Client: A lysine projects from a loop of my target, the HigA family addiction module antidote protein, beside helices bearing glutamates and hydrophobic residues. How does my antibody Fv meet it?

Target: MLQHAAHPGEVLKDELEELGITPTELARQIDVPANRMSQIIQGKRSITGDTALRLGHWFKTDPQFWMNLQAQFDLVAAQETAGETIQALPTRPTEQGASTQPR

Starting Fv: VH: EVQLVQSGAEVKKPGASVKVSCKASGYEFTLQLMHWVRQAPGQGLEWIGYIDPGSGGYTYRRKFQGRVTMTADTSTSTVYMELSSLRSEDTAVYYCARPLTLYWLAPLKYWGQGTLVTVSS VL: DVQVTQSPSSLSASVGDRVTITCRSSQSVRDSYGGDLLSWYLHKPGKAPQLLIYEASNLASGVPDRFSGSGSGTDFTLTISSLQPEDFATYYCQQSVSNPWTFGQGTKVEIK

In silico complex, binder last:
């Protein structure tokens, strides 16, 4: 399964453009360092739970939305970096002969 | 650039069904609701409901419950609205529309070009 | 249901005039965050509606600044500070606080 996942910063940038708000002004309003906001927008920094709560409150969205975007991005990035190596690793053993069939 | 492109005009007889499509582009399709609004000749705008393409969840205005079905196909970024048991008063231009922002109560910024559905015997 | 009612239903004005349209809702349109979920749209025959104002007073992107919105609670106003030829259209207010979403009956603005 090949998925494209935009960094949450790209989604955030698009929303701010619709509202006519700069990342610096958003950072000021949600009390987050402007450098942190800039790094998130650039895709250089992950959204944490604290940031997700602040964004959720400001955007009137469920904070879980931002965490889900981050999680999806992280999984896709990891798949691209190490997916084949990981697929070659073993899975936990399946129990052999375990049966509860009645007579 | 956000674009919503709807299927072409339809002529239907009373009692039939119509299925209007709305193909979205220029944004993350599963992250935004898609609304449907109609305007009958000489009338104002009437909200029908919305679908969440990400979850498949939907909400319909009560007068349309039982006659409207909204679906989404994420592989083609297309939303469908089907209206059954058509009556002459269902003659209208039907619009799909996307909210301004991710806020679920946000008003409608991006609109399709409209699809004329004519119901006549 | 929350009804929204516009006044007047139509008006005639000249290019350059200041135009005001009012919208009254039957109930508060305030969401749980304290915003007034009242929007204004412009609609021309053969075209899709265009969002002008959201949350009572915020100008949507790409909309000329001659448009402004004001009001709170149940009473709202759309103002066009200097009417232009392209502003000939029907205007709708719309509440989005509760299901069903409802539009006003429309105000037709004719340039004369």
């Amino acid at each position: 399964m090949l998925q494209h996942a935009a960094h949450p910063g790209e989604v955030l940038k698009d929303e701010l453009e619709e509202l006519g708000i700069t990342p610096t002004e958003l950072a000021r309003q949600i009390d987050v360092p402007a450098n942190r906001m800039s790094q998130i927008i650039q895709g250089k920094r992950s959204i944490t739970g604290d940031t997700a709560l602040r964004l959720g409150h400001w955007f009137k969205t469920d904070p879980q939305f931002w965490m889900n975007l981050q999680a999806q991005f992280d999984l896709v990035a990891a798949q691209e970096t190490a997916g084949e190596t990981i697929q070659a690793l073993p899975t936990r053993p399946t129990e052999q002969g375990a049966s509860t069939q009645p007579r | 650039e956000v674009q919503l492109v709807q299927s072409g005009a339809e002529v239907k007889k009373p009692g039939a069904s119509v299925k209007v499509s709305c193909k979205a582009s220029g944004y993350e399709f599963t992250l935004q609701l898609m609304h449907w609004v109609r305007q009958a000749p000489g009338q104002g705008l009437e909200w029908i409901g919305y679908i969440d393409p990400g979850s498949g969840g939907y909400t319909y205005r009560r007068k349309f419950q039982g006659r409207v079905t909204m679906t989404a196909d994420t592989s083609t970024s297309t939303v469908y609205m089907e209206l059954s048991s058509l009556r002459s008063e269902d003659t209208a231009v039907y619009y799909c529309a996307r909210p301004l922002t991710l806020y679920w109560l946000a008003p409608l910024k991006y609109w399709g070009q409209g699809t004329l559905v004519t119901v006549s015997s | 249901d929350v009804q929204v009612t516009q006044s007047p239903s139509s008006l005639s004005a000249s290019v350059g005039d200041r135009v005001t349209i009012t919208c009254r809702s039957s109930q508060s349109v305030r969401d749980s965050y304290g915003g007034d979920l009242l929007s204004w749209y412009l609609h021309k025959p053969g075209k899709a509606p265009q969002l002008l104002i959201y949350e009572a007073s915020n100008l949507a992107s790409g909309v000329p600044d001659r448009f402004s919105g004001s009001g709170s609670g149940t009473d709202f106003t759309l103002t066009i500070s200097s009417l232009q030829p392209e502003d000939f259209a029907t205007y709708y207010c719309q509440q989005s606080v509760s299901n069903p979403w409802t539009f006003g009956q429309g105000t037709k603005v004719e340039i004369k």

Consultant: That lysine, target K60, forms salt bridges with light-chain D31 and E55, while heavy-chain L31 and L102 cover the hydrophobic patch around target F65. Numbering is sequential along each chain. Every structure and binding outcome here is computed, not measured.

Client: Is complex formation favoured or disfavoured by heavy-chain Q32->Y?

Consultant: Strongly favoured, in the prediction. The glutamine only grazes target E15, whereas tyrosine lies against it and forms a hydrogen bond, probably because the ring carries its hydroxyl within reach. This mutant becomes the running best.

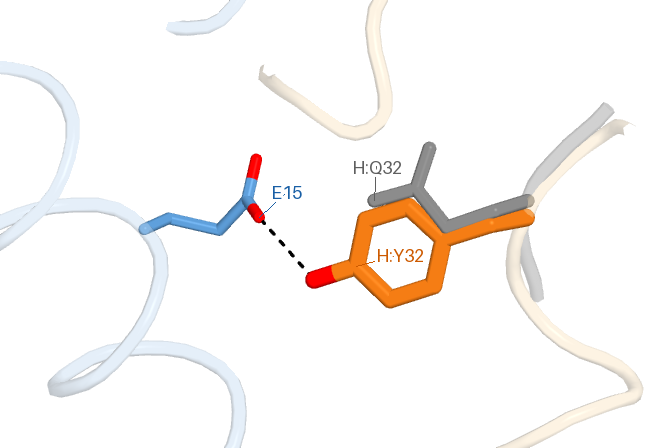
Heavy-chain Q32->Y beside target E15, with the old side chain gray, the new one orange and target residues blue. Here and below, any dashes link polar atoms that lie close in one sampled model; the discussion ignores those that don't recur across predictions.

Client: Is binding better after heavy-chain T101->I / light-chain E55->W?

Consultant: No, it's predicted to be far worse. Isoleucine keeps the threonine's contact with target L19 and adds E15, but tryptophan gives up the salt bridge to target K60 without finding another steady contact. Heavy-chain L102 also loses target W66. Either change could be responsible.

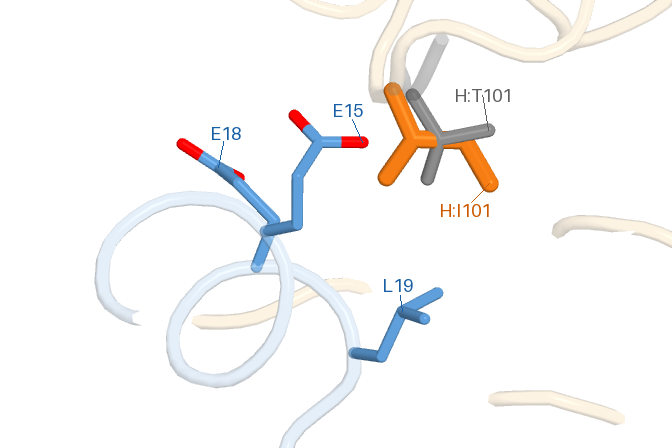
Heavy-chain T101->I with target E15, E18 and L19.

Client: Does heavy-chain E28->L / L100->R compromise binding?

Consultant: Yes, severely, as modelled. In the running best, heavy-chain E28 hydrogen-bonds to target H4, and heavy-chain L100 rests against target E18. The mutant has no reliable placement, so its contacts can't explain the drop.

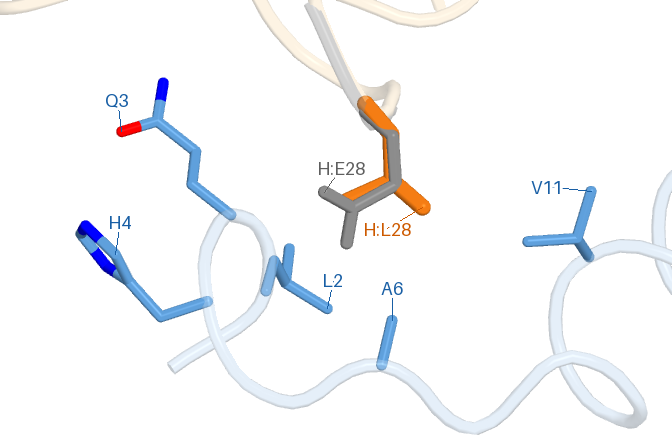
Heavy-chain E28->L with target L2, Q3, H4, A6 and V11.

Client: Does the heavy-chain L31->F / light-chain D31->T mutant bind more tightly than the running best?

Consultant: No, predicted binding is much weaker. The leucine fits against target V11, F65 and L69, and the aspartate pairs with target K60. Phenylalanine may crowd that patch and threonine lacks the charge, but how this mutant sits is uncertain.

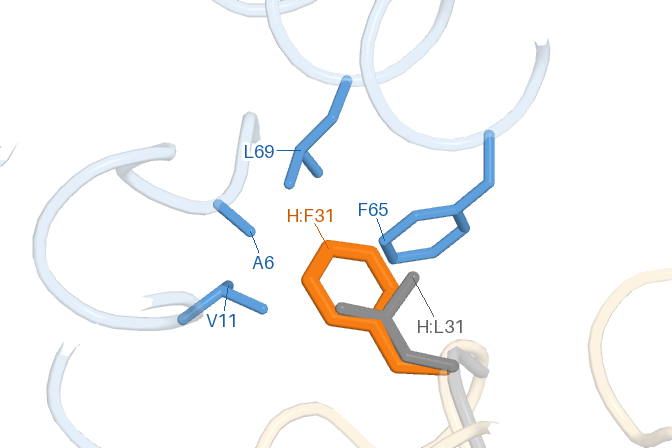
Heavy-chain L31->F laid onto the earlier design's pose, with target A6, V11, F65 and L69.

Client: Does heavy-chain E28->Y / W104->P give the target a stronger partner?

Consultant: Yes, a stronger one is predicted. Where the glutamate meets target H4 and A6, tyrosine lies across A6, E10 and V11, hydrogen-bonding to E10 and the H7 backbone. The tryptophan has no stable contact, and proline just brushes target K60. Tyrosine looks the likelier contributor, though neither change is tested alone. Both carry forward.

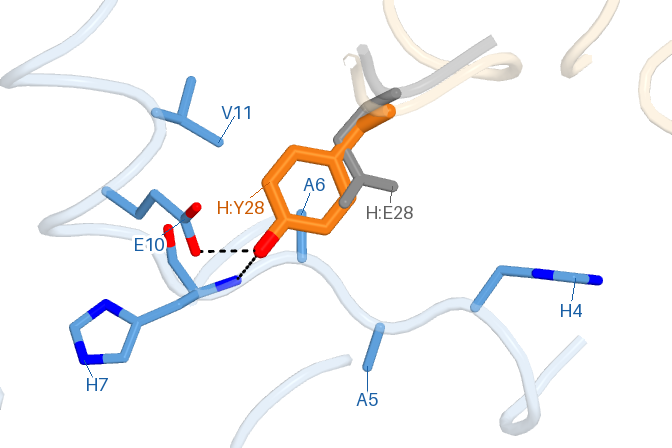
Heavy-chain E28->Y with target H4, A6, H7, E10 and V11.

Client: Where does light-chain D31->M land relative to the running best?

Consultant: Far below it in predicted binding. Neutral methionine loses the salt bridge to target K60 and makes no lasting contact, which suggests the charge matters. Elsewhere, heavy-chain K109 gains a salt bridge to target E18, while heavy-chain L102 loses target W66.

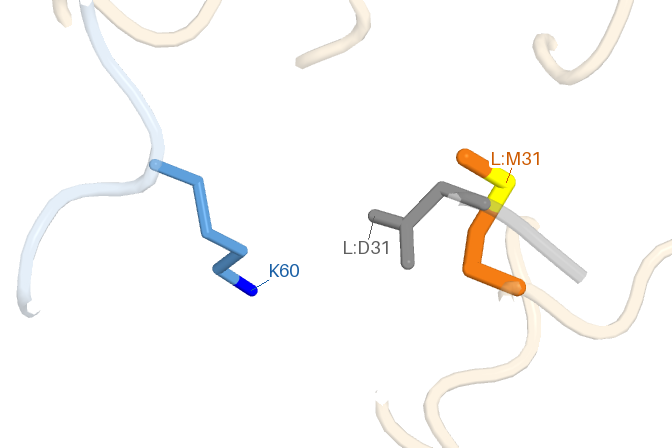
Light-chain D31->M with target K60.

Client: Is complex formation favoured by light-chain G35->D / S61->I?

Consultant: Favoured, as computed. Glycine hardly reaches target K60, while aspartate sits against it and adds a third salt bridge. Isoleucine, like serine, only skims target E17 and E18, now also G20. The added charge is a plausible cause, though it isn't isolated. Both changes join the running best.

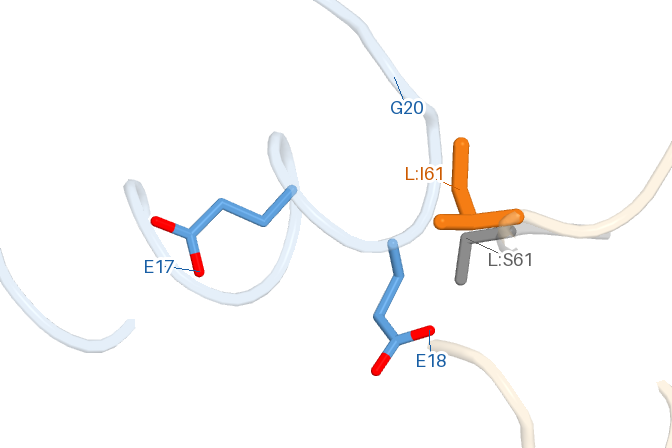
Light-chain S61->I with target E17, E18 and G20.

Client: Is binding better after heavy-chain L31->R / light-chain Y33->L, or not?

Consultant: It's expected to be much worse. Arginine keeps target L69 but loses V11 and F65, plausibly because a charged group suits that hydrophobic patch poorly. Heavy-chain Y28 loses target H7 and V11, and heavy-chain L102 loses target W66. The new light-chain leucine still touches target K60, as the tyrosine does, but may share the blame.

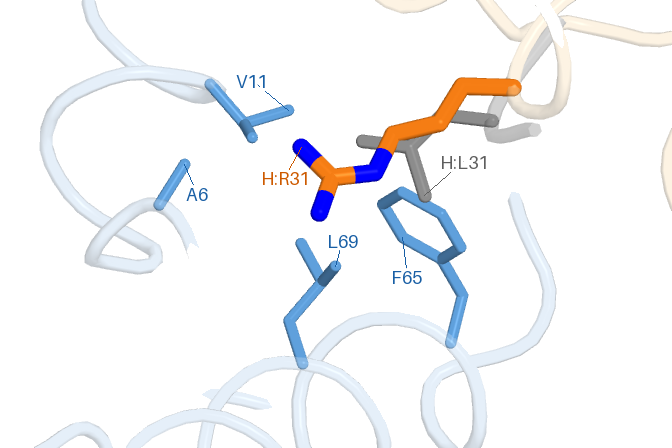
Heavy-chain L31->R with target A6, V11, F65 and L69.

Client: Does heavy-chain Y28->L / K109->N compromise binding?

Consultant: Yes, the prediction is weaker. Leucine retains only target A6 and can't make either of the tyrosine's hydrogen bonds. Asparagine reduces the salt bridge with target E18 to a faint touch, although heavy-chain R98 picks up that pairing. Heavy-chain L102 again loses target W66.

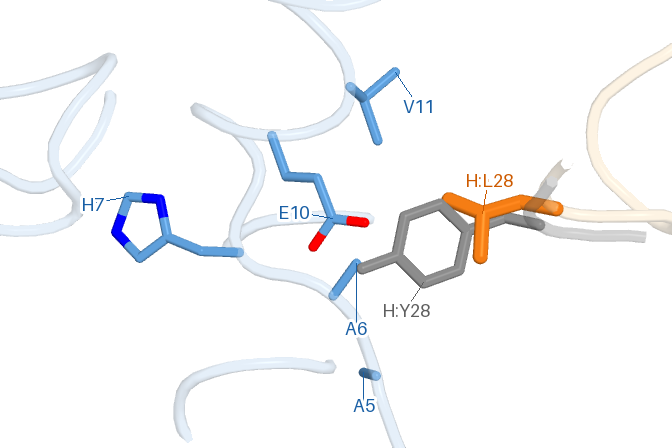
Heavy-chain Y28->L with target A6, H7, E10 and V11.

Client: Does the light-chain D35->R mutant bind more tightly?

Consultant: No, modelled binding is far weaker. Arginine hydrogen-bonds to the backbone of target F59 and K60, but replaces a salt bridge with a positive charge beside that lysine. Heavy-chain L31, Y32 and L102 lose packing against target F65, E15 and W66 respectively, so repulsion or bulk may be shifting the interface.

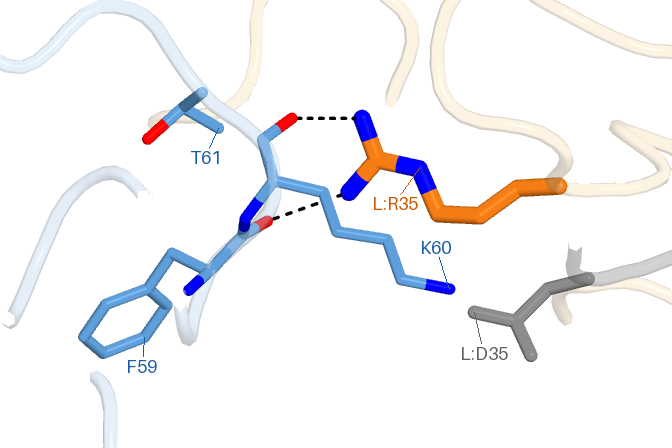
Light-chain D35->R with target F59, K60 and T61.

Client: Would heavy-chain Y28->W / L102->N make a stronger partner?

Consultant: No, a much weaker one, by prediction. Tryptophan keeps the tyrosine's packing and adds target D14, but loses both hydrogen bonds. Asparagine keeps target E15 and F65 and adds a hydrogen bond to E15, yet loses W66. Heavy-chain T101 also gains target E15. The new contacts apparently don't repay the lost ones.

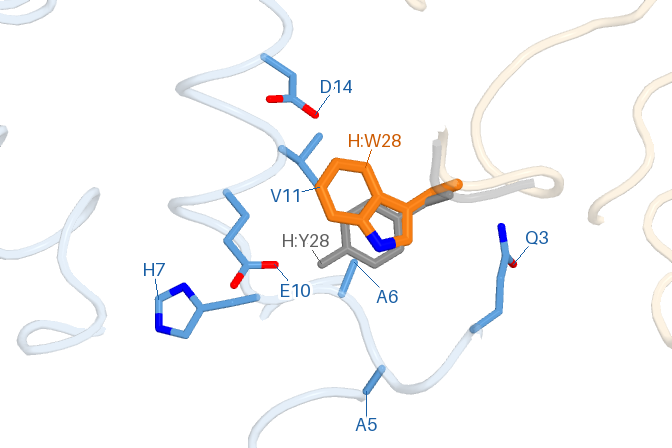
Heavy-chain Y28->W with target A6, H7, E10, V11 and D14.

Client: Where does heavy-chain T101->K / L102->Y land?

Consultant: Far below the running best, as computed. The threonine rests on target L19, and the leucine on target E15, F65 and W66. Larger side chains may not fit, but without a trustworthy model of this complex that remains a guess.

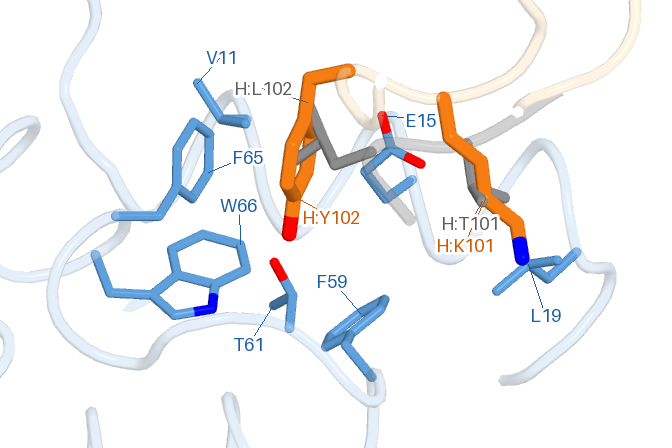
Heavy-chain T101->K / L102->Y with target E15, L19, F65 and W66.

Client: Is complex formation favoured or disfavoured by heavy-chain T101->Y?

Consultant: Heavily disfavoured, in the model. Tyrosine touches target L19 as threonine does, but neighbouring heavy-chain L102 loses target W66. The bulky ring may keep this loop from seating fully.

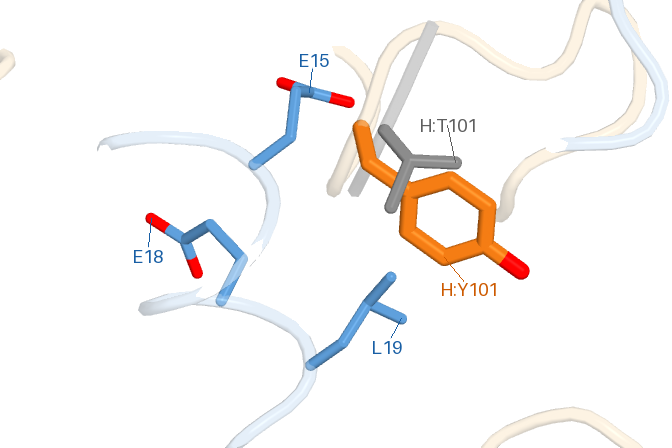
Heavy-chain T101->Y with target E15, E18 and L19.

Client: Is binding better after light-chain I61->L?

Consultant: Not better; predicted binding is about the same. Both side chains merely graze target E17 and E18, and losing the faint touch on G20 seems unimportant. The running best keeps isoleucine.

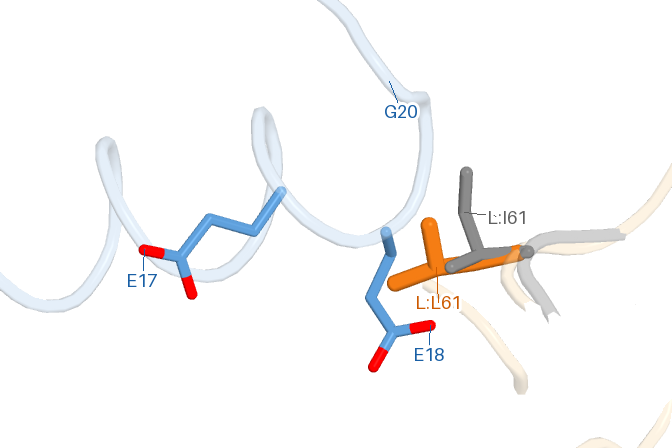
Light-chain I61->L with target E17, E18 and G20.

Client: Does heavy-chain A106->S / light-chain S96->T compromise binding?

Consultant: No, it roughly matches the running best in the prediction. Neither position holds a steady target contact before or after, which probably explains the tolerance. Neither change is kept.

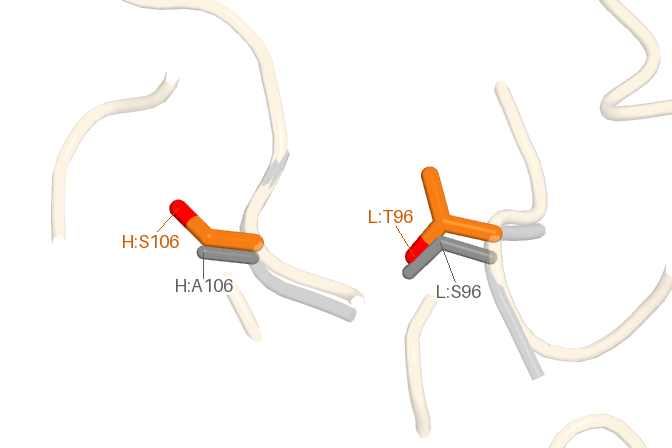
Heavy-chain A106->S / light-chain S96->T, with no target residue near enough to draw.

Client: Which design ranks best overall?

Consultant: The one with heavy-chain E28->Y / Q32->Y / W104->P and light-chain G35->D / S61->I. It is predicted to bind far better than the start, with a confidently modelled interface.

Its sequence: VH: EVQLVQSGAEVKKPGASVKVSCKASGYYFTLYLMHWVRQAPGQGLEWIGYIDPGSGGYTYRRKFQGRVTMTADTSTSTVYMELSSLRSEDTAVYYCARPLTLYPLAPLKYWGQGTLVTVSS VL: DVQVTQSPSSLSASVGDRVTITCRSSQSVRDSYGDDLLSWYLHKPGKAPQLLIYEASNLAIGVPDRFSGSGSGTDFTLTISSLQPEDFATYYCQQSVSNPWTFGQGTKVEIK

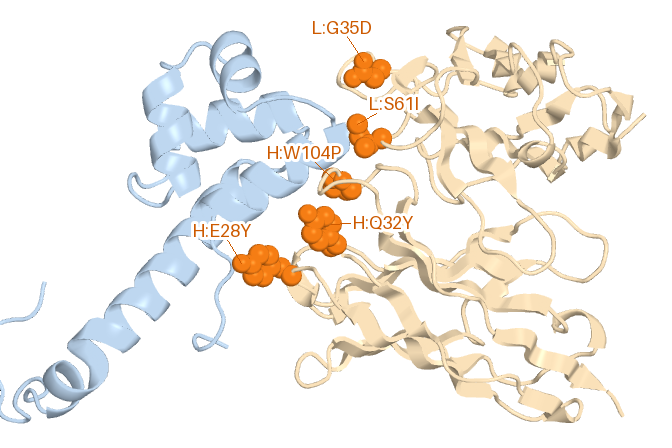
The whole final complex, with the target pale blue, the binder pale orange and side chains that differ from the start as orange spheres.

Client: What does this target want from a binder?

Consultant: The predictions favour acidic side chains around target K60, supplied by light-chain D31, D35 and E55, with light-chain Y33 and heavy-chain Y103 packed alongside. They favour tyrosines that both pack and hydrogen-bond: heavy-chain Y28 by target H7 and E10, and heavy-chain Y32 at target E15. Leucines at heavy-chain 31 and 102 suit the patch of target V11, F65, W66 and L69, with compact heavy-chain T101 on target L19. Heavy-chain K109 and Y110 give target E18 its polar partners.

They disfavour removing or reversing negative charge near target K60, and added bulk at heavy-chain 101. Aromatic or polar replacements for the two leucines also look unfavourable, though that evidence comes only from paired changes.